# Changing a minibinder against an Acidiferrobacter hemerythrin

The target is the hemerythrin HHE cation-binding protein from Acidiferrobacter, possibly a single domain of it.

Target sequence: MRIGEKGERGGPGFDDPLGLLAACHERIQGHCATLVRLAAHVRIHGGDGEARVAAARVHHYFAQAGRWHHEDEERDLAPLLGHHGDPALTALVARLMTEHRALEQAYASLEPVLRALPAAPGDVPIEPYVSLMRAHMAAENTMLLPRARALLAPSEITALGRAMAARRGVTIPGP

Starting binder sequence: MKDLKELKNLKLTGSRGSINSSDFKPVKETDDEYILQRGMVELFYDKEKDVLSADVDGFEFELKE

Structure prediction before any mutation:
Amino acid sequence: MRIGEKGERGGPGFDDPLGLLAACHERIQGHCATLVRLAAHVRIHGGDGEARVAAARVHHYFAQAGRWHHEDEERDLAPLLGHHGDPALTALVARLMTEHRALEQAYASLEPVLRALPAAPGDVPIEPYVSLMRAHMAAENTMLLPRARALLAPSEITALGRAMAARRGVTIPGP
Amino acid sequence: MKDLKELKNLKLTGSRGSINSSDFKPVKETDDEYILQRGMVELFYDKEKDVLSADVDGFEFELKE
Repeated sequence: MRIGEKGERGGPGFDDPLGLLAACHERIQGHCATLVRLAAHVRIHGGDGEARVAAARVHHYFAQAGRWHHEDEERDLAPLLGHHGDPALTALVARLMTEHRALEQAYASLEPVLRALPAAPGDVPIEPYVSLMRAHMAAENTMLLPRARALLAPSEITALGRAMAARRGVTIPGP
Repeated sequence: MKDLKELKNLKLTGSRGSINSSDFKPVKETDDEYILQRGMVELFYDKEKDVLSADVDGFEFELKE
């Protein structure tokens, strides 16, 4: 009922949690692009002030919002999808959760370098992480999220949004 | 301008909900600001403007006067 709905949304909120997950992927893409530029910069100029600022910004994002993103998918979205009993979807979810662990391992190798960039020109080992993250997000954007949108009931969408807000310490306005 | 005691138990609001300032601990102070933290969430207090704000996953929250 359009008359009783609240006005326009300025973008995805916790009432559109799948949209929020997709929006998070756009932010992650931006940070991956920053990592590529950072590696190119450090190869030529080393870990100077500009490089350290960029590295700190990327690290801060993945230490906070990046972790929330994976937890949203693992702790809330995946169990909801699993209740529907679709074998192909269950297999997709299992693959994506395995990729989260691989991403964690790849980031664990990258993180110390981001936190302490060598002053001398050299390589920053971003490619294992960036390559895996981009492929992972592509699979989520093209396969997982569309299936979730088609499959989840409104009550499941509401539950997902409430869980995501709670994870962030946000109190959602009442209905 | 508020001191640290006055920053407790306030409600920051944004388009997507609200955050309570309880249990945040100060982690940095400069001439211009306090930065407080609870878990992974940070609050920023601008001393000159008397504005308490947060950015949580890109969502902005602010104490409204």

Every structure and outcome here is a computed prediction, not a measurement.

## 1. G17F

Gly17, in the binder's second strand, only grazes the target's Val170, Thr171 and Pro173. Relative to the template (the best design so far, here the starting binder), G17F is predicted to make a much poorer binder. The mutant has no reliable placement on the target. A phenyl ring may not fit where a strand runs so close to the target.

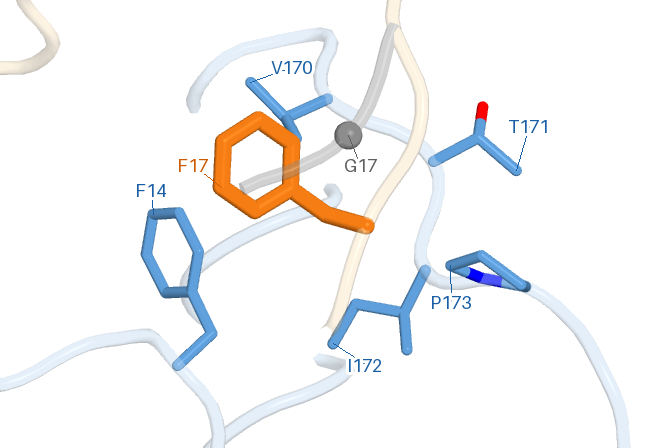
G17F near the target's Val170, Thr171 and Pro173, with the old side chain gray, the new one orange and target residues blue. Each close-up shows one of several predicted models, with close polar atoms joined by dashes; only those that persist from model to model count as bonds in the text.

## 2. V56T

The binder's Val56, in strand 6, rests against the target's Trp68 and Arg168. The thing to know about V56T is that it greatly weakens the predicted interaction, leaving the binding geometry uncertain. Threonine keeps valine's shape but trades a methyl for a hydroxyl, which suggests that this spot needs a nonpolar group.

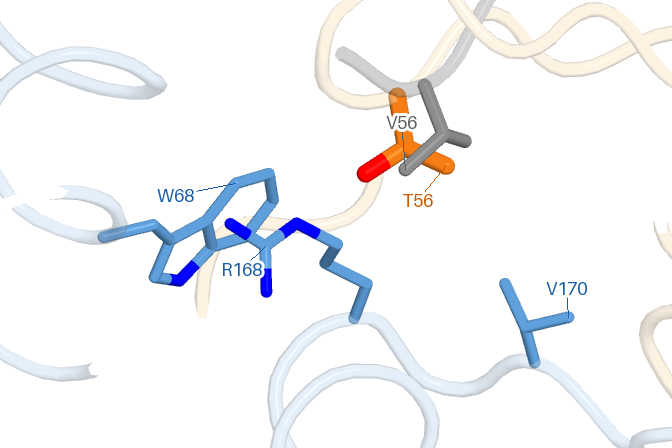
V56T beside the target's Trp68, Arg168 and Val170.

## 3. V41F

Val41, in binder strand 5, also leans on the target's Trp68. Introduced into the binder, V41F gives a predicted affinity that is severely compromised. No dependable complex emerges, perhaps because the larger ring crowds the tryptophan.

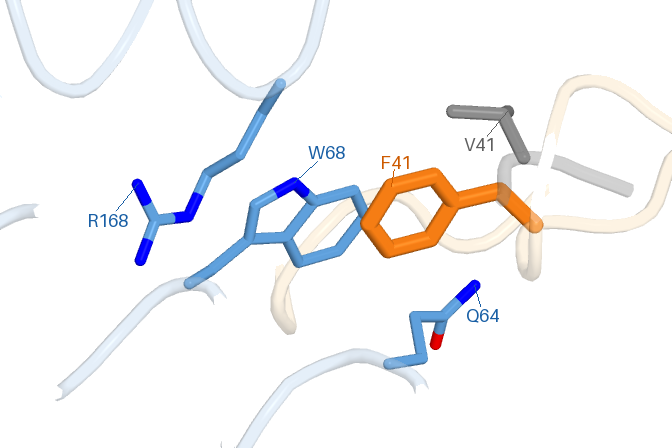
V41F, laid onto the template's pose, with the target's Gln64, Trp68 and Arg168.

## 4. R16K/S53I

The binder's loop residue Arg16 hydrogen-bonds to the backbone of target Gly11 and Pro12 and lies against Gly13 and Phe14. Ser53, in binder strand 6, has no steady contact. In the computational screen, R16K/S53I is predicted to leave binding about unchanged, so the template stays.

The binder shifts, with Lys16 just brushing the target's Ile172 and Pro173 and Ile53 meeting its Ile3. Binder Met40 gains target His60 and Val56 gains Val170, but Val41 and Val56 leave Trp68, and Asp57 no longer lies against Arg168. Gains and losses may cancel, and the two changes cannot be judged separately.

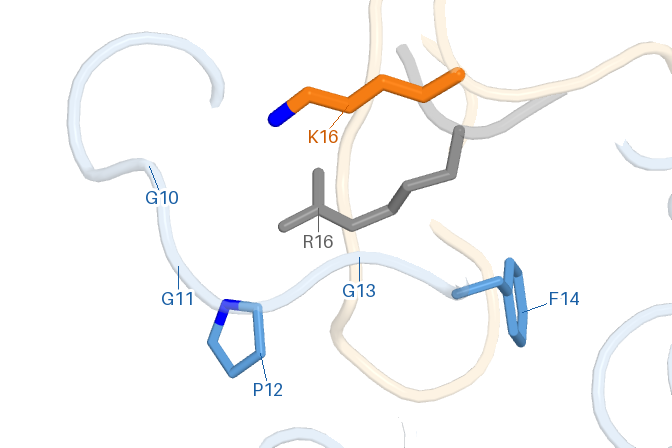
R16K beside the target's loop from Gly10 to Phe14.

## 5. F59Y

Phe59, in binder strand 7, sits against the target's Phe14 and Leu20. The F59Y change hurts predicted binding, and the mutant cannot be placed with confidence. The added hydroxyl may be awkward beside these nonpolar neighbors.

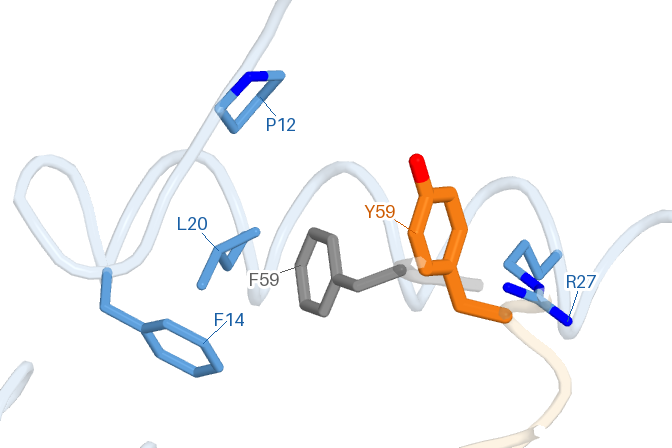
F59Y, laid onto the template's pose, with the target's Phe14, Leu20 and Arg27.

## 6. D57F

The binder's loop residue Asp57 forms a salt bridge with target Arg168, nestles against that residue and Trp68, and makes a backbone hydrogen bond to Arg27. Relative to the template, D57F makes a far poorer binder in the prediction, with no settled position. Phenylalanine cannot form the salt bridge and adds bulk, and either could be responsible.

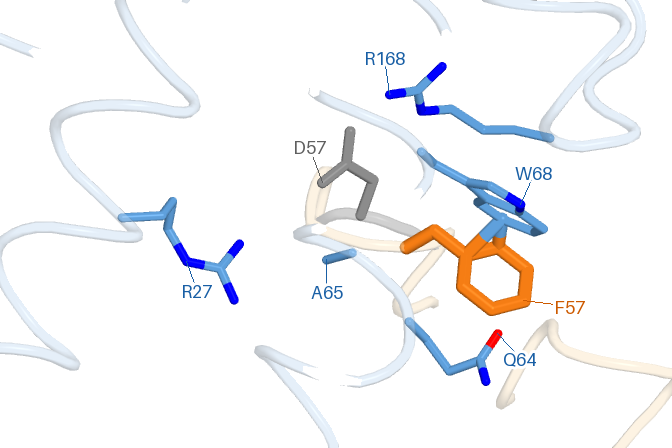
D57F among the target's Arg27, Trp68 and Arg168.

## 7. F61I

Phe61, in binder strand 7, lies against the target's Val170. F61I is expected to weaken the interaction sharply, and the complex is unresolved. Isoleucine is also hydrophobic, so the flat shape or reach of the ring may be what matters.

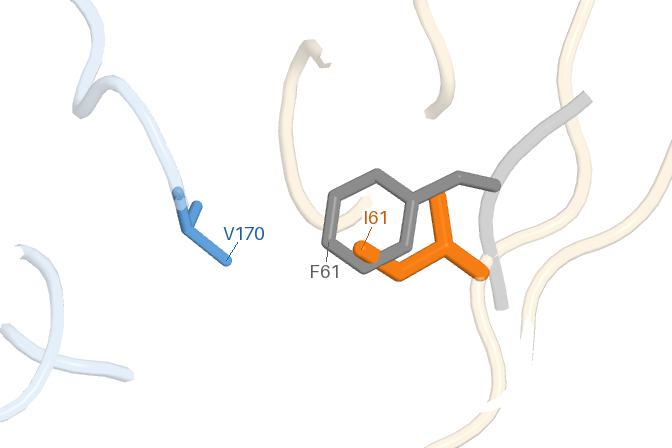
F61I, laid onto the template's pose, near the target's Val170.

## 8. D57Y

This mutant returns to binder Asp57, the salt-bridge partner of target Arg168. With D57Y, the modelled affinity is badly compromised and no trustworthy arrangement appears. Tyrosine can hydrogen-bond, but like phenylalanine it is large and uncharged. Both results suggest a need for a small acid here.

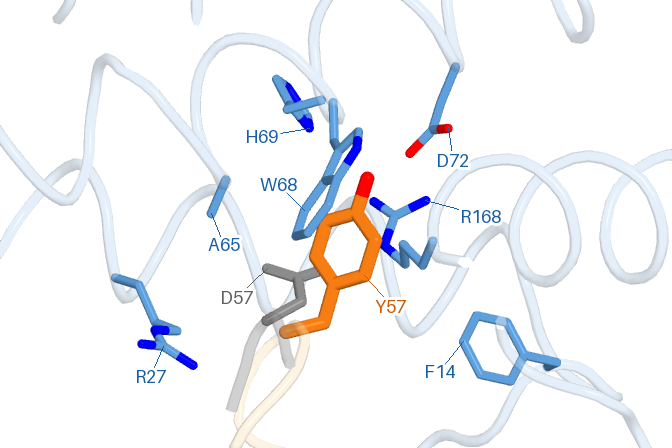
D57Y, laid onto the template's pose, with the target's Arg27, Trp68 and Arg168.

## 9. V56L

Binder Val56, beside the target's Trp68 and Arg168, now becomes leucine. The screen predicts that V56L weakens binding, and it gives no firm placement. The loss is milder than with threonine, so nonpolar character probably counts, with valine's compact shape also contributing.

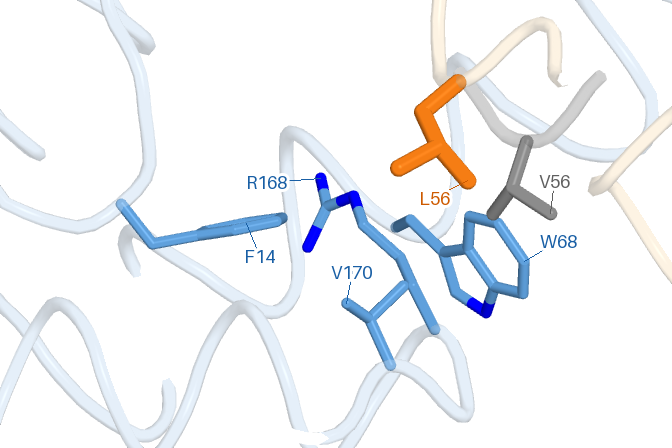
V56L beside the target's Trp68, Arg168 and Val170.

## 10. E42R/F59S

Glu42, in binder strand 5, hydrogen-bonds to the target's His60, while Phe59 contacts its Phe14 and Leu20. The E42R/F59S pair hurts predicted binding, and the new contacts cannot be read reliably. The charge reversal, the loss of the ring or both could be the cause.

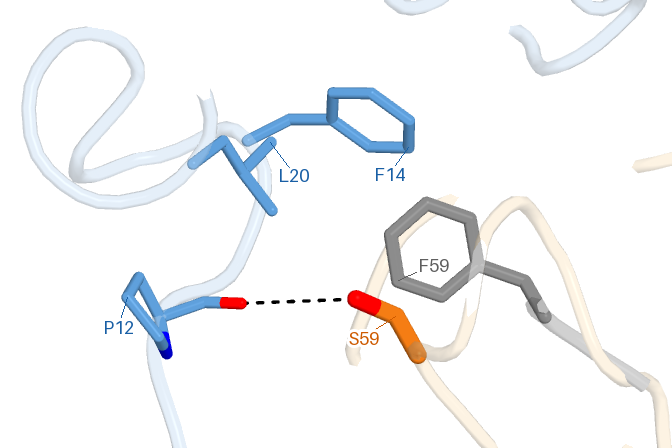
F59S near the target's Pro12, Phe14 and Leu20.

## 11. I19T/F61M

The binder's Ile19, in strand 2, and Phe61 both press on target Val170. Relative to the template, I19T/F61M is computed to make a much poorer binder, without a convincing docked position. One change adds polarity and the other replaces a ring with a flexible chain. Either might loosen the hold on Val170.

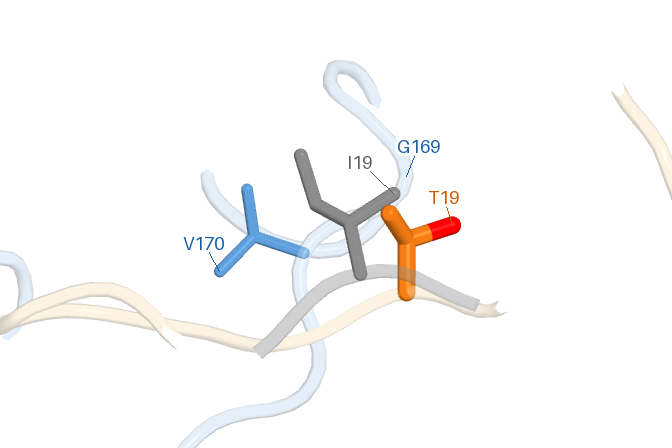
I19T, laid onto the template's pose, near the target's Gly169 and Val170.

## 12. R38Y

Arg38, in binder strand 4, makes only glancing contact with the target's Gly169. R38Y turns out to weaken the predicted interaction greatly, and the binder's position becomes uncertain. So light a contact does not explain so large a loss.

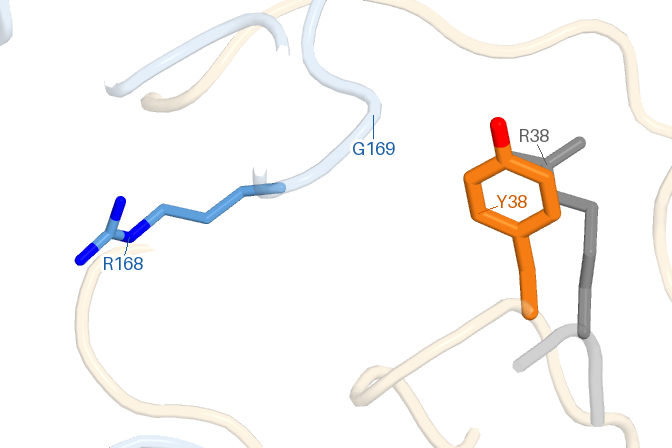
R38Y, laid onto the template's pose, near the target's Arg168 and Gly169.

## 13. E42F

Here binder Glu42, which hydrogen-bonds to target His60, changes alone. E42F gives a predicted affinity that is compromised, with no well-defined complex. The lost hydrogen bond is one possible reason, and a bulky nonpolar ring at a polar site is another.

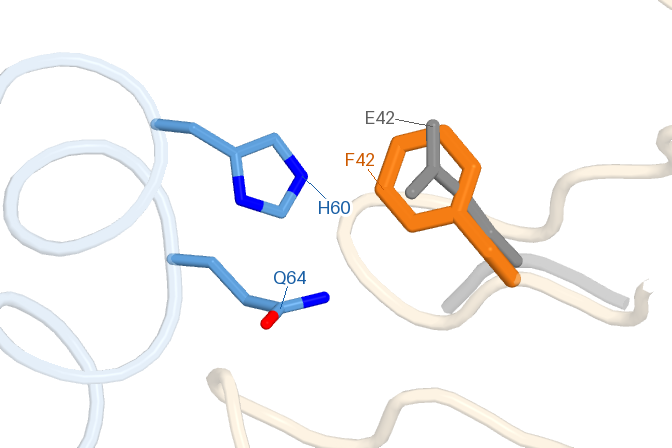
E42F, laid onto the template's pose, near the target's His60 and Gln64.

## 14. F59V

Binder Phe59, against the target's Phe14 and Leu20, now shrinks to valine. In the screen, F59V is predicted to leave binding essentially unchanged, and it is not carried forward.

Val59 keeps Phe14 but loses Leu20. Binder Arg16 gives up its hydrogen bond to target Gly11 and gains contact with Asp15, while Arg38 settles against Gly169 and hydrogen-bonds to the backbone of Arg168. The ring at 59 seems dispensable, perhaps because these contacts compensate.

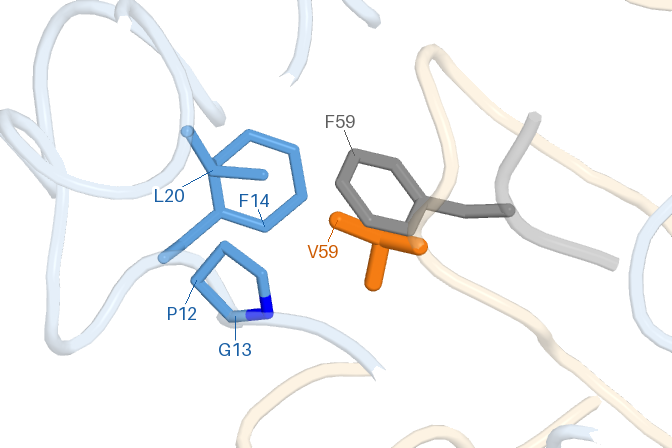
F59V near the target's Phe14 and Leu20.

## 15. F61L

Leucine is next to replace binder Phe61, the ring against target Val170. The F61L change hurts predicted binding severely and leaves no credible placement. As with isoleucine, an aliphatic side chain appears unable to stand in for the ring.

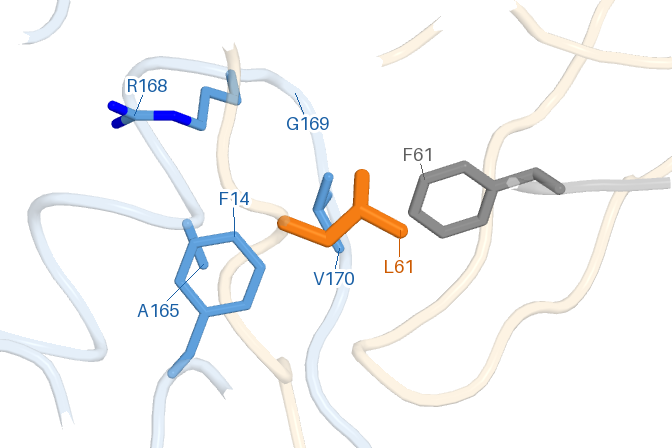
F61L, laid onto the template's pose, with the target's Phe14, Arg168 and Val170.

## 16. I19V

Binder Ile19 also contacts target Val170, and valine is shorter by a single carbon. Relative to the template, I19V is predicted to make a far poorer binder, whose position is unresolved. The contact may need isoleucine's full reach, which threonine in mutant 11 also lacks.

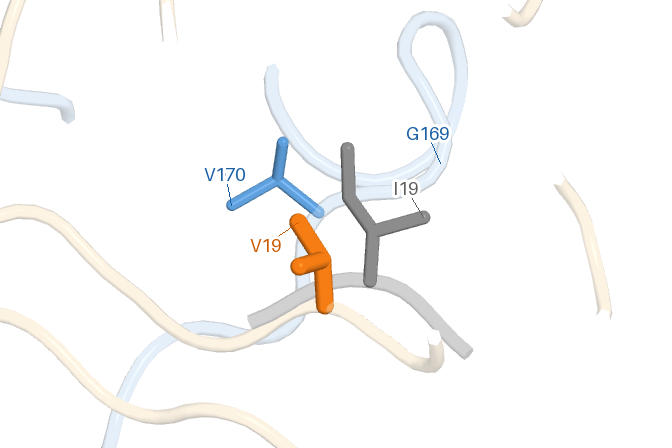
I19V near the target's Gly169 and Val170.

## 17. F61Y

This change adds a hydroxyl to binder Phe61, the neighbor of target Val170. The thing to know about F61Y is that it greatly strengthens the predicted interaction, and this mutant becomes the template.

Tyr61 still lies against Val170. Binder Asp57 gains a backbone hydrogen bond to target Gln64, while Phe59 comes away from Phe14 and Leu20. Keeping the ring probably preserves what the aliphatic replacements lose. The hydroxyl has no evident target partner, so the contacts do not fully explain the gain.

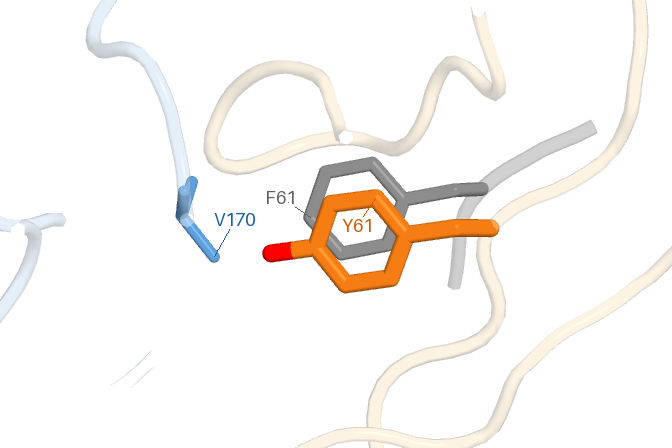
F61Y beside the target's Val170.

## 18. T13E/E42S

In the new template, Thr13 in binder strand 1 has no steady target contact, and Glu42 only skims the target's His60. Introduced together, T13E/E42S gives a predicted affinity that is improved, and both changes join F61Y in the template.

Neither new residue contacts the target consistently. Binder Asp55 gains a backbone hydrogen bond to target Gln64, and Arg16 loses contact with Gly13. A small serine might let the neighboring strand settle closer, as the bulky phenylalanine and arginine would not, but neither change can be credited alone.

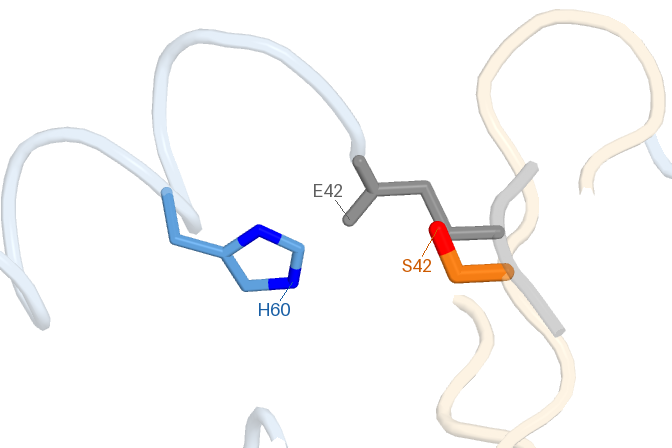
E42S near the target's His60.

## 19. F59E

Binder Phe59 now only brushes the target's Gly10 and Arg27. In the screen, F59E is predicted to strengthen binding, and it is kept.

Glu59 forms a salt bridge with target Arg27, while binder Arg16 loses its hydrogen bond to the backbone of Pro12. A nearly idle ring has become a charge partner, which probably explains the gain. The earlier changes at 59 added no negative charge and were made while the ring still touched Phe14 and Leu20, so this benefit may depend on the newer template.

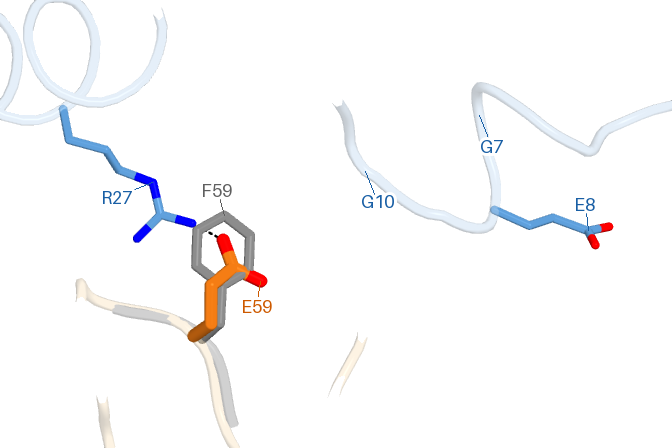
F59E near the target's Gly10 and Arg27.

## What this target wants

The best design is mutant 19, which carries T13E/E42S/F59E/F61Y. It is predicted to bind far better than the starting binder, and its interface is modelled with confidence.

Final binder sequence: MKDLKELKNLKLEGSRGSINSSDFKPVKETDDEYILQRGMVSLFYDKEKDVLSADVDGEEYELKE

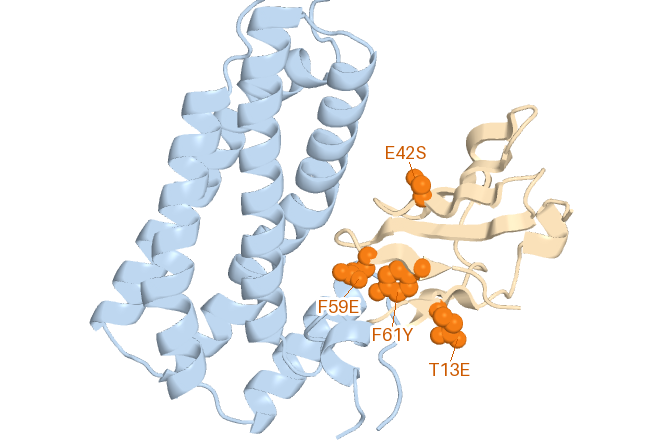
The final complex, with the target pale blue, the binder pale orange and the side chains that differ from the start as orange spheres.

The predictions favor closely fitted side chains around two target residues. Val170 takes isoleucine at binder position 19 and an aromatic ring at 61, preferably tyrosine. Trp68 takes the compact valines at 41 and 56, along with Met40, which was never varied.

They also favor acids facing the target's arginines: Asp57 for Arg168 and, in the final setting, Glu59 for Arg27. Hydrogen bonds complete the modelled interface. Binder Ser18 pairs backbone to backbone with target Thr171, Arg38 reaches the backbone of Arg168, and Asp55 bonds to His60. Backbone hydrogen bonds also link binder Met40, Asp55 and Asp57 to Gln64, and Asp57 and Gly58 to Arg27. Binder Arg16 covers the target's Phe14 and Leu20. Glu13 and Ser42 are supported only as a pair.

The predictions argue against the aromatic rings tried at binder positions 17, 38, 41, 42 and 57, and against tyrosine at 59 in the starting design. They also disfavor shortening Ile19, making Val56 polar or longer, and replacing the ring at 61 with an aliphatic chain.